Client: The target is a bacterial Mrr-like restriction system protein with an N-terminal domain of that family, and this sequence may be just one domain of it: MAVPNFQEFFWPLLELASDGQEHTLTEAAEVVARRFGLTEAERNEPLPSGKQTRFWNRLSWARTYLQKAQLLASAGRARFRITERGRKVLEEHPPALDVSYLLE

The starting antibody Fv, numbered sequentially along each chain, is: VH: QVQLVQSGAEVKKPGASVKVSCKVSGYTIIDYAIHWVRQAPGKGLEWMGGFIPDINYRIYAQKFQGRVTMTEDTSTDTAYMELSSLRSEDTAVYYCATRVFDESPYLILDPWGRGTLVTVSS VL: QSALTQPPSASGSPGQSVTISCTGTSSDVRGYDYVSWYQQHPGKAPKLMIYEDSKRPSGVPDRFSGSKSGNTASLTVSGLQAEDEADYYCSSSDFLGLRAVFGTGTKVTVL

Structure prediction before any mutation:
Amino acid sequence: MAVPNFQEFFWPLLELASDGQEHTLTEAAEVVARRFGLTEAERNEPLPSGKQTRFWNRLSWARTYLQKAQLLASAGRARFRITERGRKVLEEHPPALDVSYLLE
Amino acid sequence: QVQLVQSGAEVKKPGASVKVSCKVSGYTIIDYAIHWVRQAPGKGLEWMGGFIPDINYRIYAQKFQGRVTMTEDTSTDTAYMELSSLRSEDTAVYYCATRVFDESPYLILDPWGRGTLVTVSS
Amino acid sequence: QSALTQPPSASGSPGQSVTISCTGTSSDVRGYDYVSWYQQHPGKAPKLMIYEDSKRPSGVPDRFSGSKSGNTASLTVSGLQAEDEADYYCSSSDFLGLRAVFGTGTKVTVL
């Protein structure tokens, strides 16, 4: 299956962080890749620049958007943890956790 | 080197529509956001709207809501901006610009196209 | 939409410093998001000079610096050179970088 767009990673990232622990983006990449059934080819597909993969790029955007919406907090270089606001979003279980939802 | 190549200048009559193209070279359009900014002669920059191809998400400035449509063709890495019901005050240079990835998730427009002059006159 | 207010002009002699202010009349600047600065020479497209209030993209000389305090962002051009004569625009966005606004623009003249 093709690499999902970065919105598709919002909920999985929030769920991963639901244990309240610090998580790295590298750790999240492993969990998310398995969750979406990504092949090694899909996971390693480079962007045209060759500087990073499409998967890593989109996952990084998702993490950043969740941090800016204050659903995740930075816990250092590429580390994050869930916020109280993020926990409330998990409890509310909105029909879609997308860019429109985060703008609120 | 990334370049944004825009279509050539256009002359239109009031009430017509214009569709400006912006071809992305060196990047795949699906991986970036495309924004449109215009500048009337002797005036400042005016943001018209933006488009994120990856999620098919469009945001237009309130002023242009209902008159502007931003689309893309991912097979040719080309973005389009169509402005309808043209008036003389729509005479401007229309720029496309991309949002830089990995330097910032915020609105940063780099690089820019060279601009497309659209002149609306009777 | 809200506008970001800049002085219409600023000037300095070669080697001096010029500082341009950018003040929001709404929440667009008040710590919700970052400010960027663009340089535009006549007949040319704008060029990004500063992003995230104070960061310089690769290739922009360190004599260009940015800061933000409260509702006002500032661009300082030190060591002023003839090529710095241009129009300068600030810009800000919503917190996700989806909506934008530009400042009114400042013409910098090198005397």

Consultant: Every structure and effect here comes from computational prediction rather than measurement.

Client: What does heavy-chain I55H/F101S with light-chain L96F do?

Consultant: It is predicted to weaken binding. Originally, heavy-chain Ile55 rests against the target's Asn5, Phe6, Gln7 and Val99, heavy-chain Phe101 against target Trp61, and light-chain Leu96 against target Tyr65, Leu102 and Leu103. The mutant alters three largely hydrophobic contacts at once and cannot be placed reliably, so no single cause emerges.

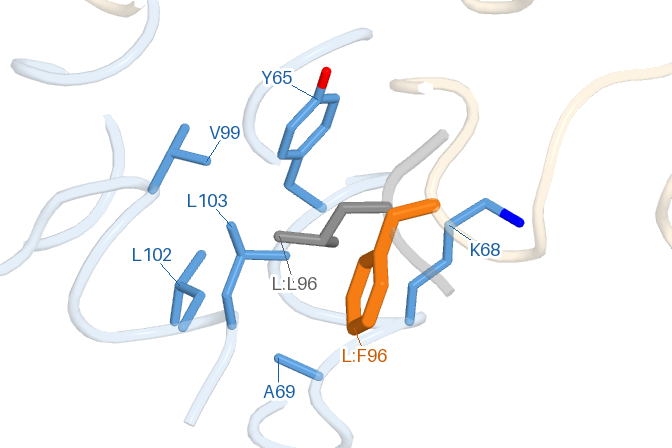
Light-chain L96F near target Tyr65, Leu102 and Leu103, with the old side chain gray, the new one orange and target residues blue. In every panel, a dashed line is a polar contact in that particular model; only those that persist from model to model count as bonds in the text.

Client: And heavy-chain D54Q/P105F?

Consultant: This pair is predicted to stabilize the complex and becomes the best design so far. Heavy-chain Gln54 keeps the hydrogen bond to the target's Phe6 backbone and trades a salt bridge with target Arg58 for a hydrogen bond. Heavy-chain Phe105 reaches target Trp61 as well as Thr64, the proline's only partner. Either the amide or the added aromatic surface could be responsible.

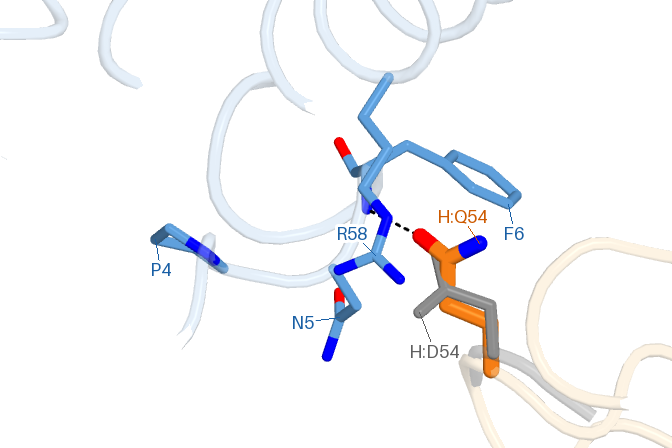
Heavy-chain D54Q with target Asn5, Phe6 and Arg58.

Client: What about heavy-chain I55H/D102I?

Consultant: I expect it to hurt badly. No dependable pose emerges. Histidine brings a polar ring to the partly hydrophobic site of heavy-chain Ile55, and isoleucine cannot make heavy-chain Asp102's side-chain hydrogen bonds to target Ser49 and Gln52. Either may matter.

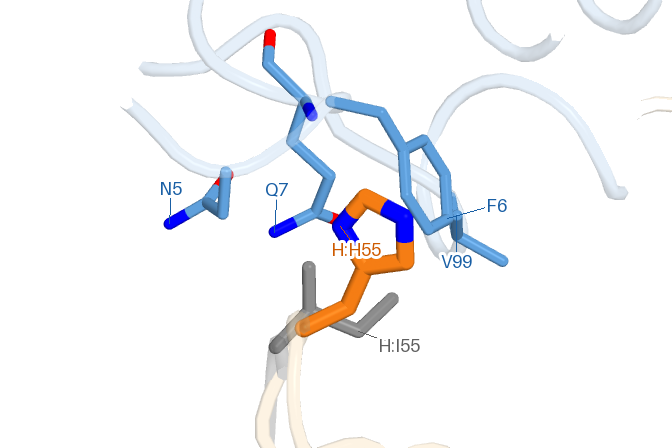
Heavy-chain I55H, overlaid on the earlier pose, beside target Asn5, Phe6, Gln7 and Val99.

Client: How does heavy-chain Q54Y with light-chain D94V fare?

Consultant: It is predicted to weaken binding sharply. Heavy-chain Tyr54 still touches target Phe6 and Arg58 but hydrogen-bonds to neither, and light-chain Val94 loses a faint contact with target Leu103. Heavy-chain Asp102 also releases target Ser49. New contacts with target Pro48 and Arg54 apparently cannot compensate.

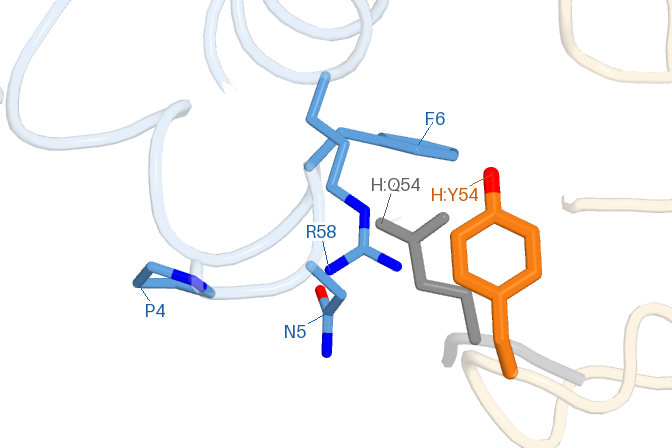
Heavy-chain Q54Y near target Asn5, Phe6 and Arg58.

Client: And heavy-chain Y27L/Y106F with light-chain L98V?

Consultant: Predicted binding is essentially unchanged, so the mutations are not kept. Heavy-chain Leu27 only grazes target Pro48, heavy-chain Phe106 stays against target Lys68 without the hydrogen bond, and light-chain Val98 keeps target Leu103 but loses Val99. The lost contacts seem dispensable here.

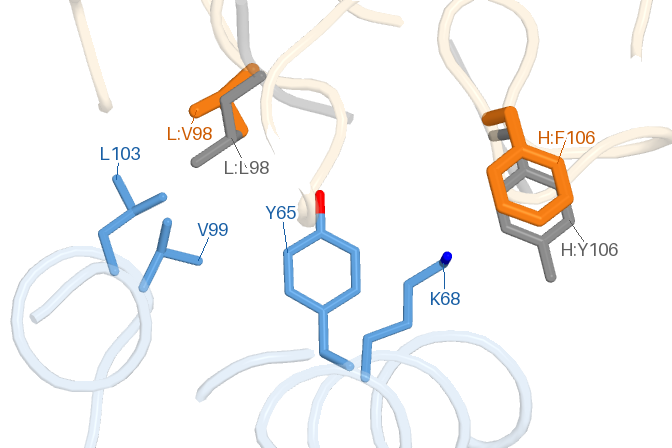
Light-chain L98V and heavy-chain Y106F with target Lys68, Val99 and Leu103.

Client: What does heavy-chain Y57R do alone?

Consultant: It is predicted to destabilize the complex severely. The tyrosine lies against target Val99 and Ser100, whereas the arginine mutant has no trustworthy pose. A flexible, charged side chain probably substitutes poorly for a ring beside valine.

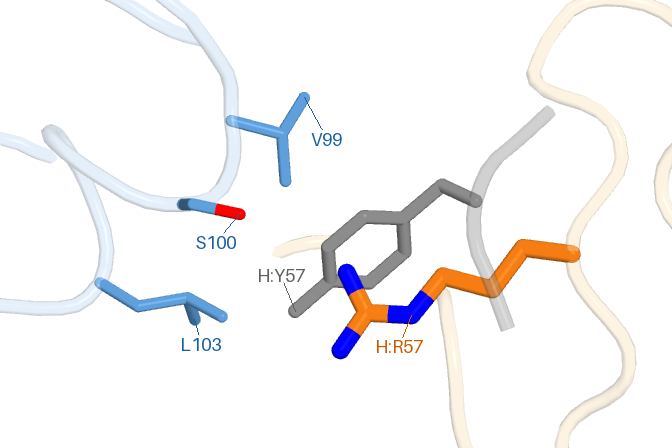
Heavy-chain Y57R near target Val99, Ser100 and Leu103.

Client: What about heavy-chain Q54D/Y106T with light-chain F95D?

Consultant: That is expected to hurt. Heavy-chain Asp54 regains its salt bridge with target Arg58 but loses Asn5 and Phe6 as the pose moves. Both replaced aromatics lay against target Lys68, and neither successor holds a steady contact. Light-chain Leu96 also leaves target Tyr65. One salt bridge seems insufficient to offset all this.

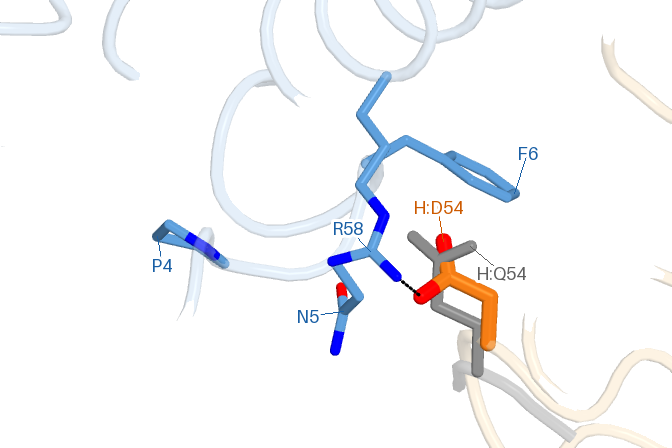
Heavy-chain Q54D beside target Asn5, Phe6 and Arg58.

Client: And light-chain L98W?

Consultant: The mutation is predicted to weaken binding. Tryptophan reaches target Phe6 and hydrogen-bonds to Tyr65, but abandons Val99 and Leu103, while light-chain Leu96 loses target Leu102. The bulky ring may disturb the fit against this aliphatic patch.

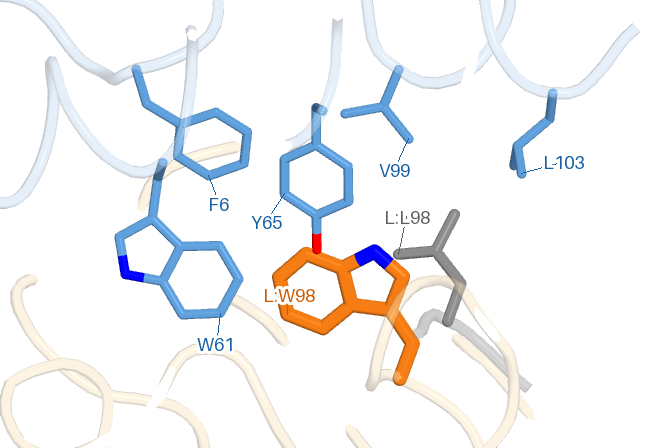
Light-chain L98W among target Phe6, Tyr65, Val99 and Leu103.

Client: What if light-chain L98W comes with heavy-chain I55L?

Consultant: Together they are predicted to destabilize the complex greatly. There is no reliable pose to inspect. The tryptophan is already unfavorable alone, and reshaping heavy-chain Ile55 beside the same target Val99 may compound that, but this does not test leucine by itself.

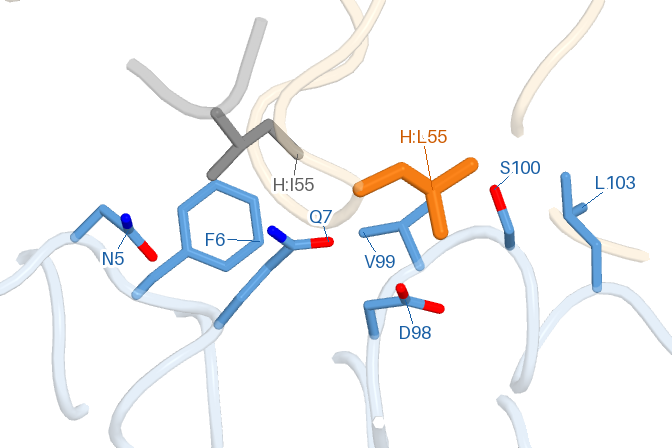
Heavy-chain I55L, overlaid on the earlier pose, near target Phe6, Gln7 and Val99.

Client: How about light-chain F95Y?

Consultant: It makes no real difference to predicted binding and is set aside. The tyrosine keeps target Lys68 but loses Ala69 and Leu103, and light-chain Asp33 loses its salt bridge to that lysine. The contacts do not explain why this costs so little.

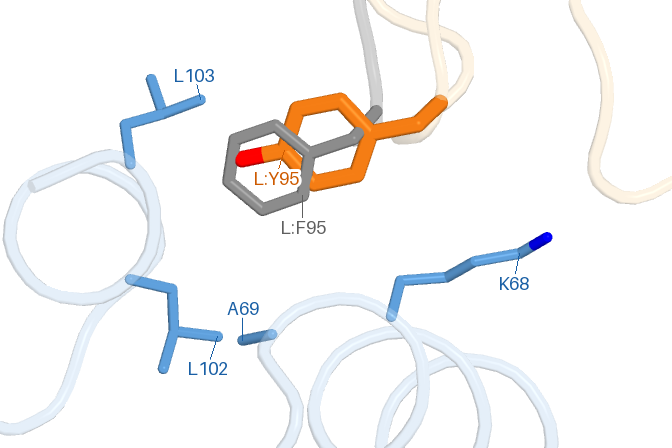
Light-chain F95Y with target Lys68, Ala69 and Leu103.

Client: And heavy-chain Y57F?

Consultant: This is predicted to strengthen binding, giving a new best design so far. Without its hydroxyl, the ring keeps target Val99 and exchanges Ser100 for Leu103. A purely nonpolar ring probably suits these hydrophobic neighbors better.

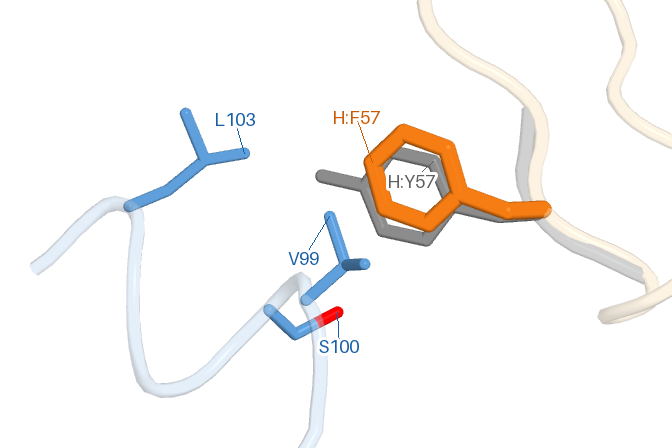
Heavy-chain Y57F beside target Val99, Ser100 and Leu103.

Client: What does heavy-chain I55L/I108R with light-chain F95Y do?

Consultant: The combination is expected to help, and all three mutations carry forward. The pose shifts: heavy-chain Leu55 meets target Phe6, Arg58 and Trp61, and heavy-chain Gln54 hydrogen-bonds to target Asn57 and Trp61. Light-chain Tyr95 adds target Ala69 and Leu102, hydrogen-bonding to the latter's backbone. Heavy-chain Asp31 loses its salt bridge with target Arg54, and heavy-chain position 108 has no lasting contact before or after. Leu55 and Tyr95 each appear in earlier mutants without benefit, so context seems to matter.

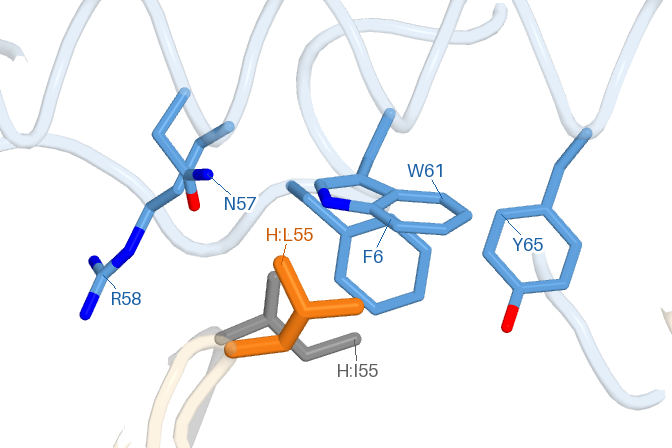
Heavy-chain I55L, with both designs superimposed, near target Phe6, Arg58 and Trp61.

Client: What about heavy-chain F57S?

Consultant: It is predicted to weaken binding drastically. In the shifted pose, the phenylalanine covers target Phe6, Gln7 and Val99. Serine is probably too small and polar to do so, and the mutant has no convincing placement.

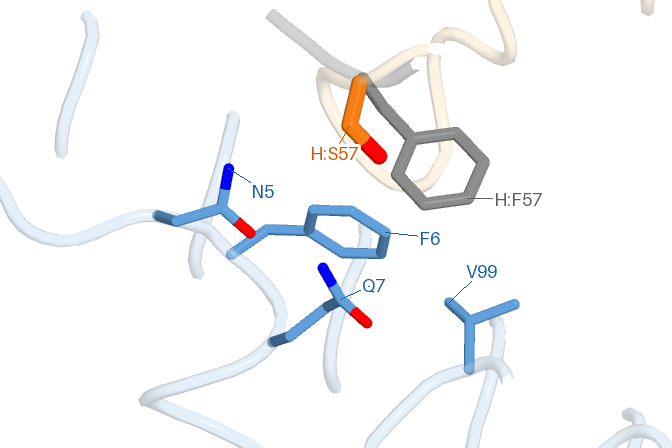
Heavy-chain F57S, overlaid on the earlier pose, with target Phe6, Gln7 and Val99.

Client: And heavy-chain Y106D?

Consultant: It is predicted to stabilize the complex and joins the best design so far. Neither residue touches the target consistently, so the effect may be indirect. Heavy-chain Phe105 gains contact with target Trp61, while heavy-chain Glu103 loses target Thr64 and light-chain Leu98 loses target Tyr65. These changes offer no clear explanation.

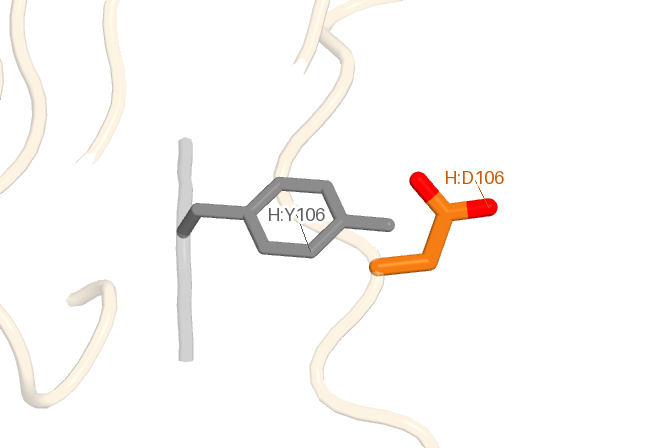
Heavy-chain Y106D, with both designs superimposed and no target residue close enough to draw.

Client: How does heavy-chain F101W/E103L with light-chain Y95Q fare?

Consultant: It is expected to hurt considerably. Heavy-chain Trp101 and Leu103 keep target Trp61 and add Tyr65 and Thr64, respectively. However, light-chain Gln95 merely brushes target Lys68, giving up the tyrosine's broad contact and backbone hydrogen bond, and heavy-chain Gln54 loses its bond to target Trp61. Those losses plausibly outweigh the gains.

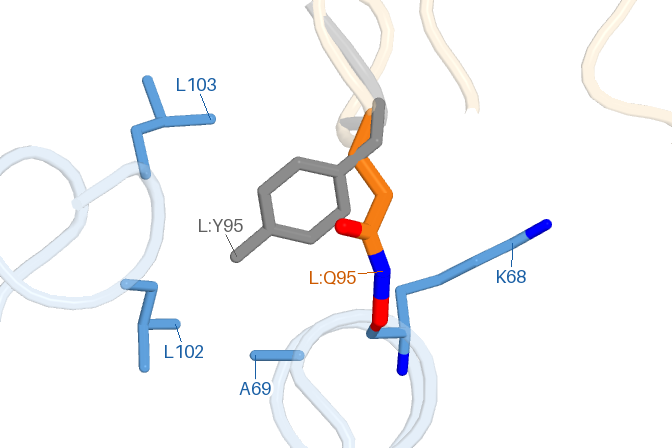
Light-chain Y95Q near target Lys68, Ala69, Leu102 and Leu103.

Client: And light-chain D94N/L98V/R99P?

Consultant: A large loss of binding is predicted. Light-chain Asn94 still meets target Leu103, but light-chain Val98 and Pro99 lose the contacts with target Val99 and Leu103, respectively. Light-chain Leu96 also leaves target Lys68. Valine is tolerated in an earlier mutant, so the proline's backbone constraint or the changed pose may matter.

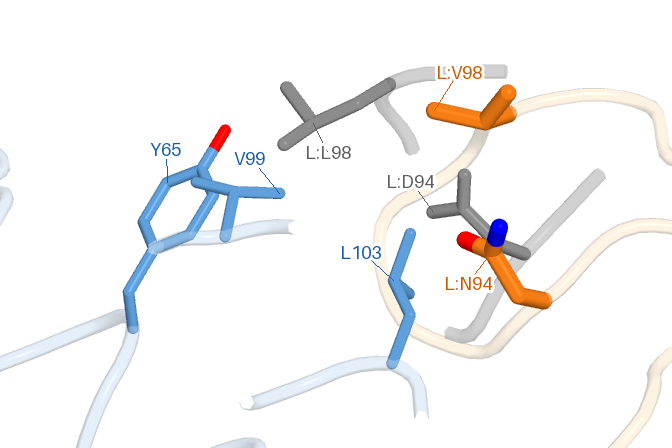
Light-chain D94N/L98V with target Tyr65, Val99 and Leu103.

Client: What about heavy-chain D31L/F101S with light-chain D94Y?

Consultant: This is predicted to destabilize the complex markedly. No credible pose is found. Heavy-chain Asp31 has no steady contact to lose, but serine removes the ring against target Trp61, and tyrosine adds bulk beside target Leu103. Their individual costs remain unresolved.

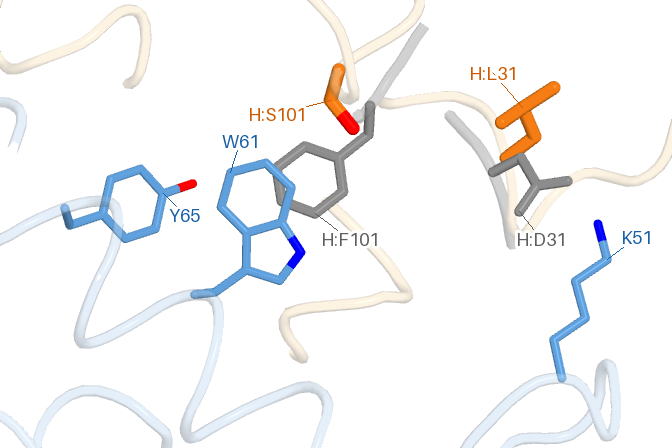
Heavy-chain F101S/D31L, overlaid on the earlier pose, near target Lys51, Trp61 and Tyr65.

Client: Which design comes out best overall?

Consultant: It carries heavy-chain D54Q/I55L/Y57F/P105F/Y106D/I108R and light-chain F95Y. It is predicted to bind far better than the start, with a confidently modelled interface: VH: QVQLVQSGAEVKKPGASVKVSCKVSGYTIIDYAIHWVRQAPGKGLEWMGGFIPQLNFRIYAQKFQGRVTMTEDTSTDTAYMELSSLRSEDTAVYYCATRVFDESFDLRLDPWGRGTLVTVSS VL: QSALTQPPSASGSPGQSVTISCTGTSSDVRGYDYVSWYQQHPGKAPKLMIYEDSKRPSGVPDRFSGSKSGNTASLTVSGLQAEDEADYYCSSSDYLGLRAVFGTGTKVTVL

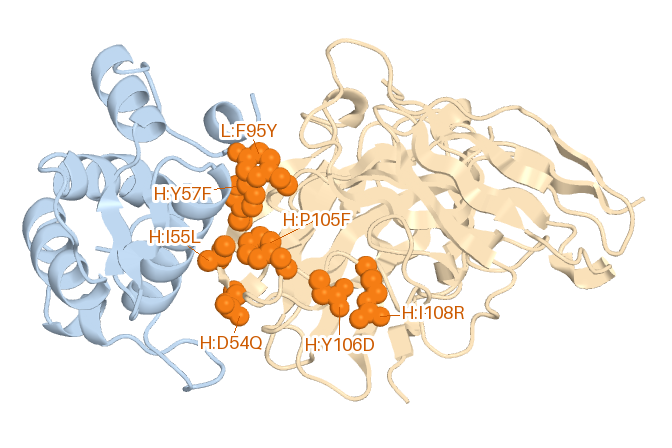
The final complex, with the target pale blue, the binder pale orange and side chains that differ from the start as orange spheres.

Client: So what does this target want from a binder?

Consultant: The predictions favor hydrophobic coverage with a few well-placed hydrogen bonds. In the heavy chain, that means a nonpolar ring at 57 against target Phe6 and Val99, an aliphatic residue at 55, and phenylalanines at 101 and 105 around target Trp61. Glutamine at 54 supplies hydrogen bonds to target Asn57 and Trp61. Aspartate at 106 is favored in the final pose, without steady contact.

In the light chain, they favor an aromatic at 95 and leucines at 96 and 98, covering target Tyr65, Lys68, Val99, Leu102 and Leu103.

The clearest things to avoid are arginine or serine at heavy-chain 57 and tryptophan at light-chain 98. Histidine at heavy-chain 55, serine at heavy-chain 101 and nonaromatic polar residues at light-chain 95 also look unfavorable, though they appear only alongside other mutations.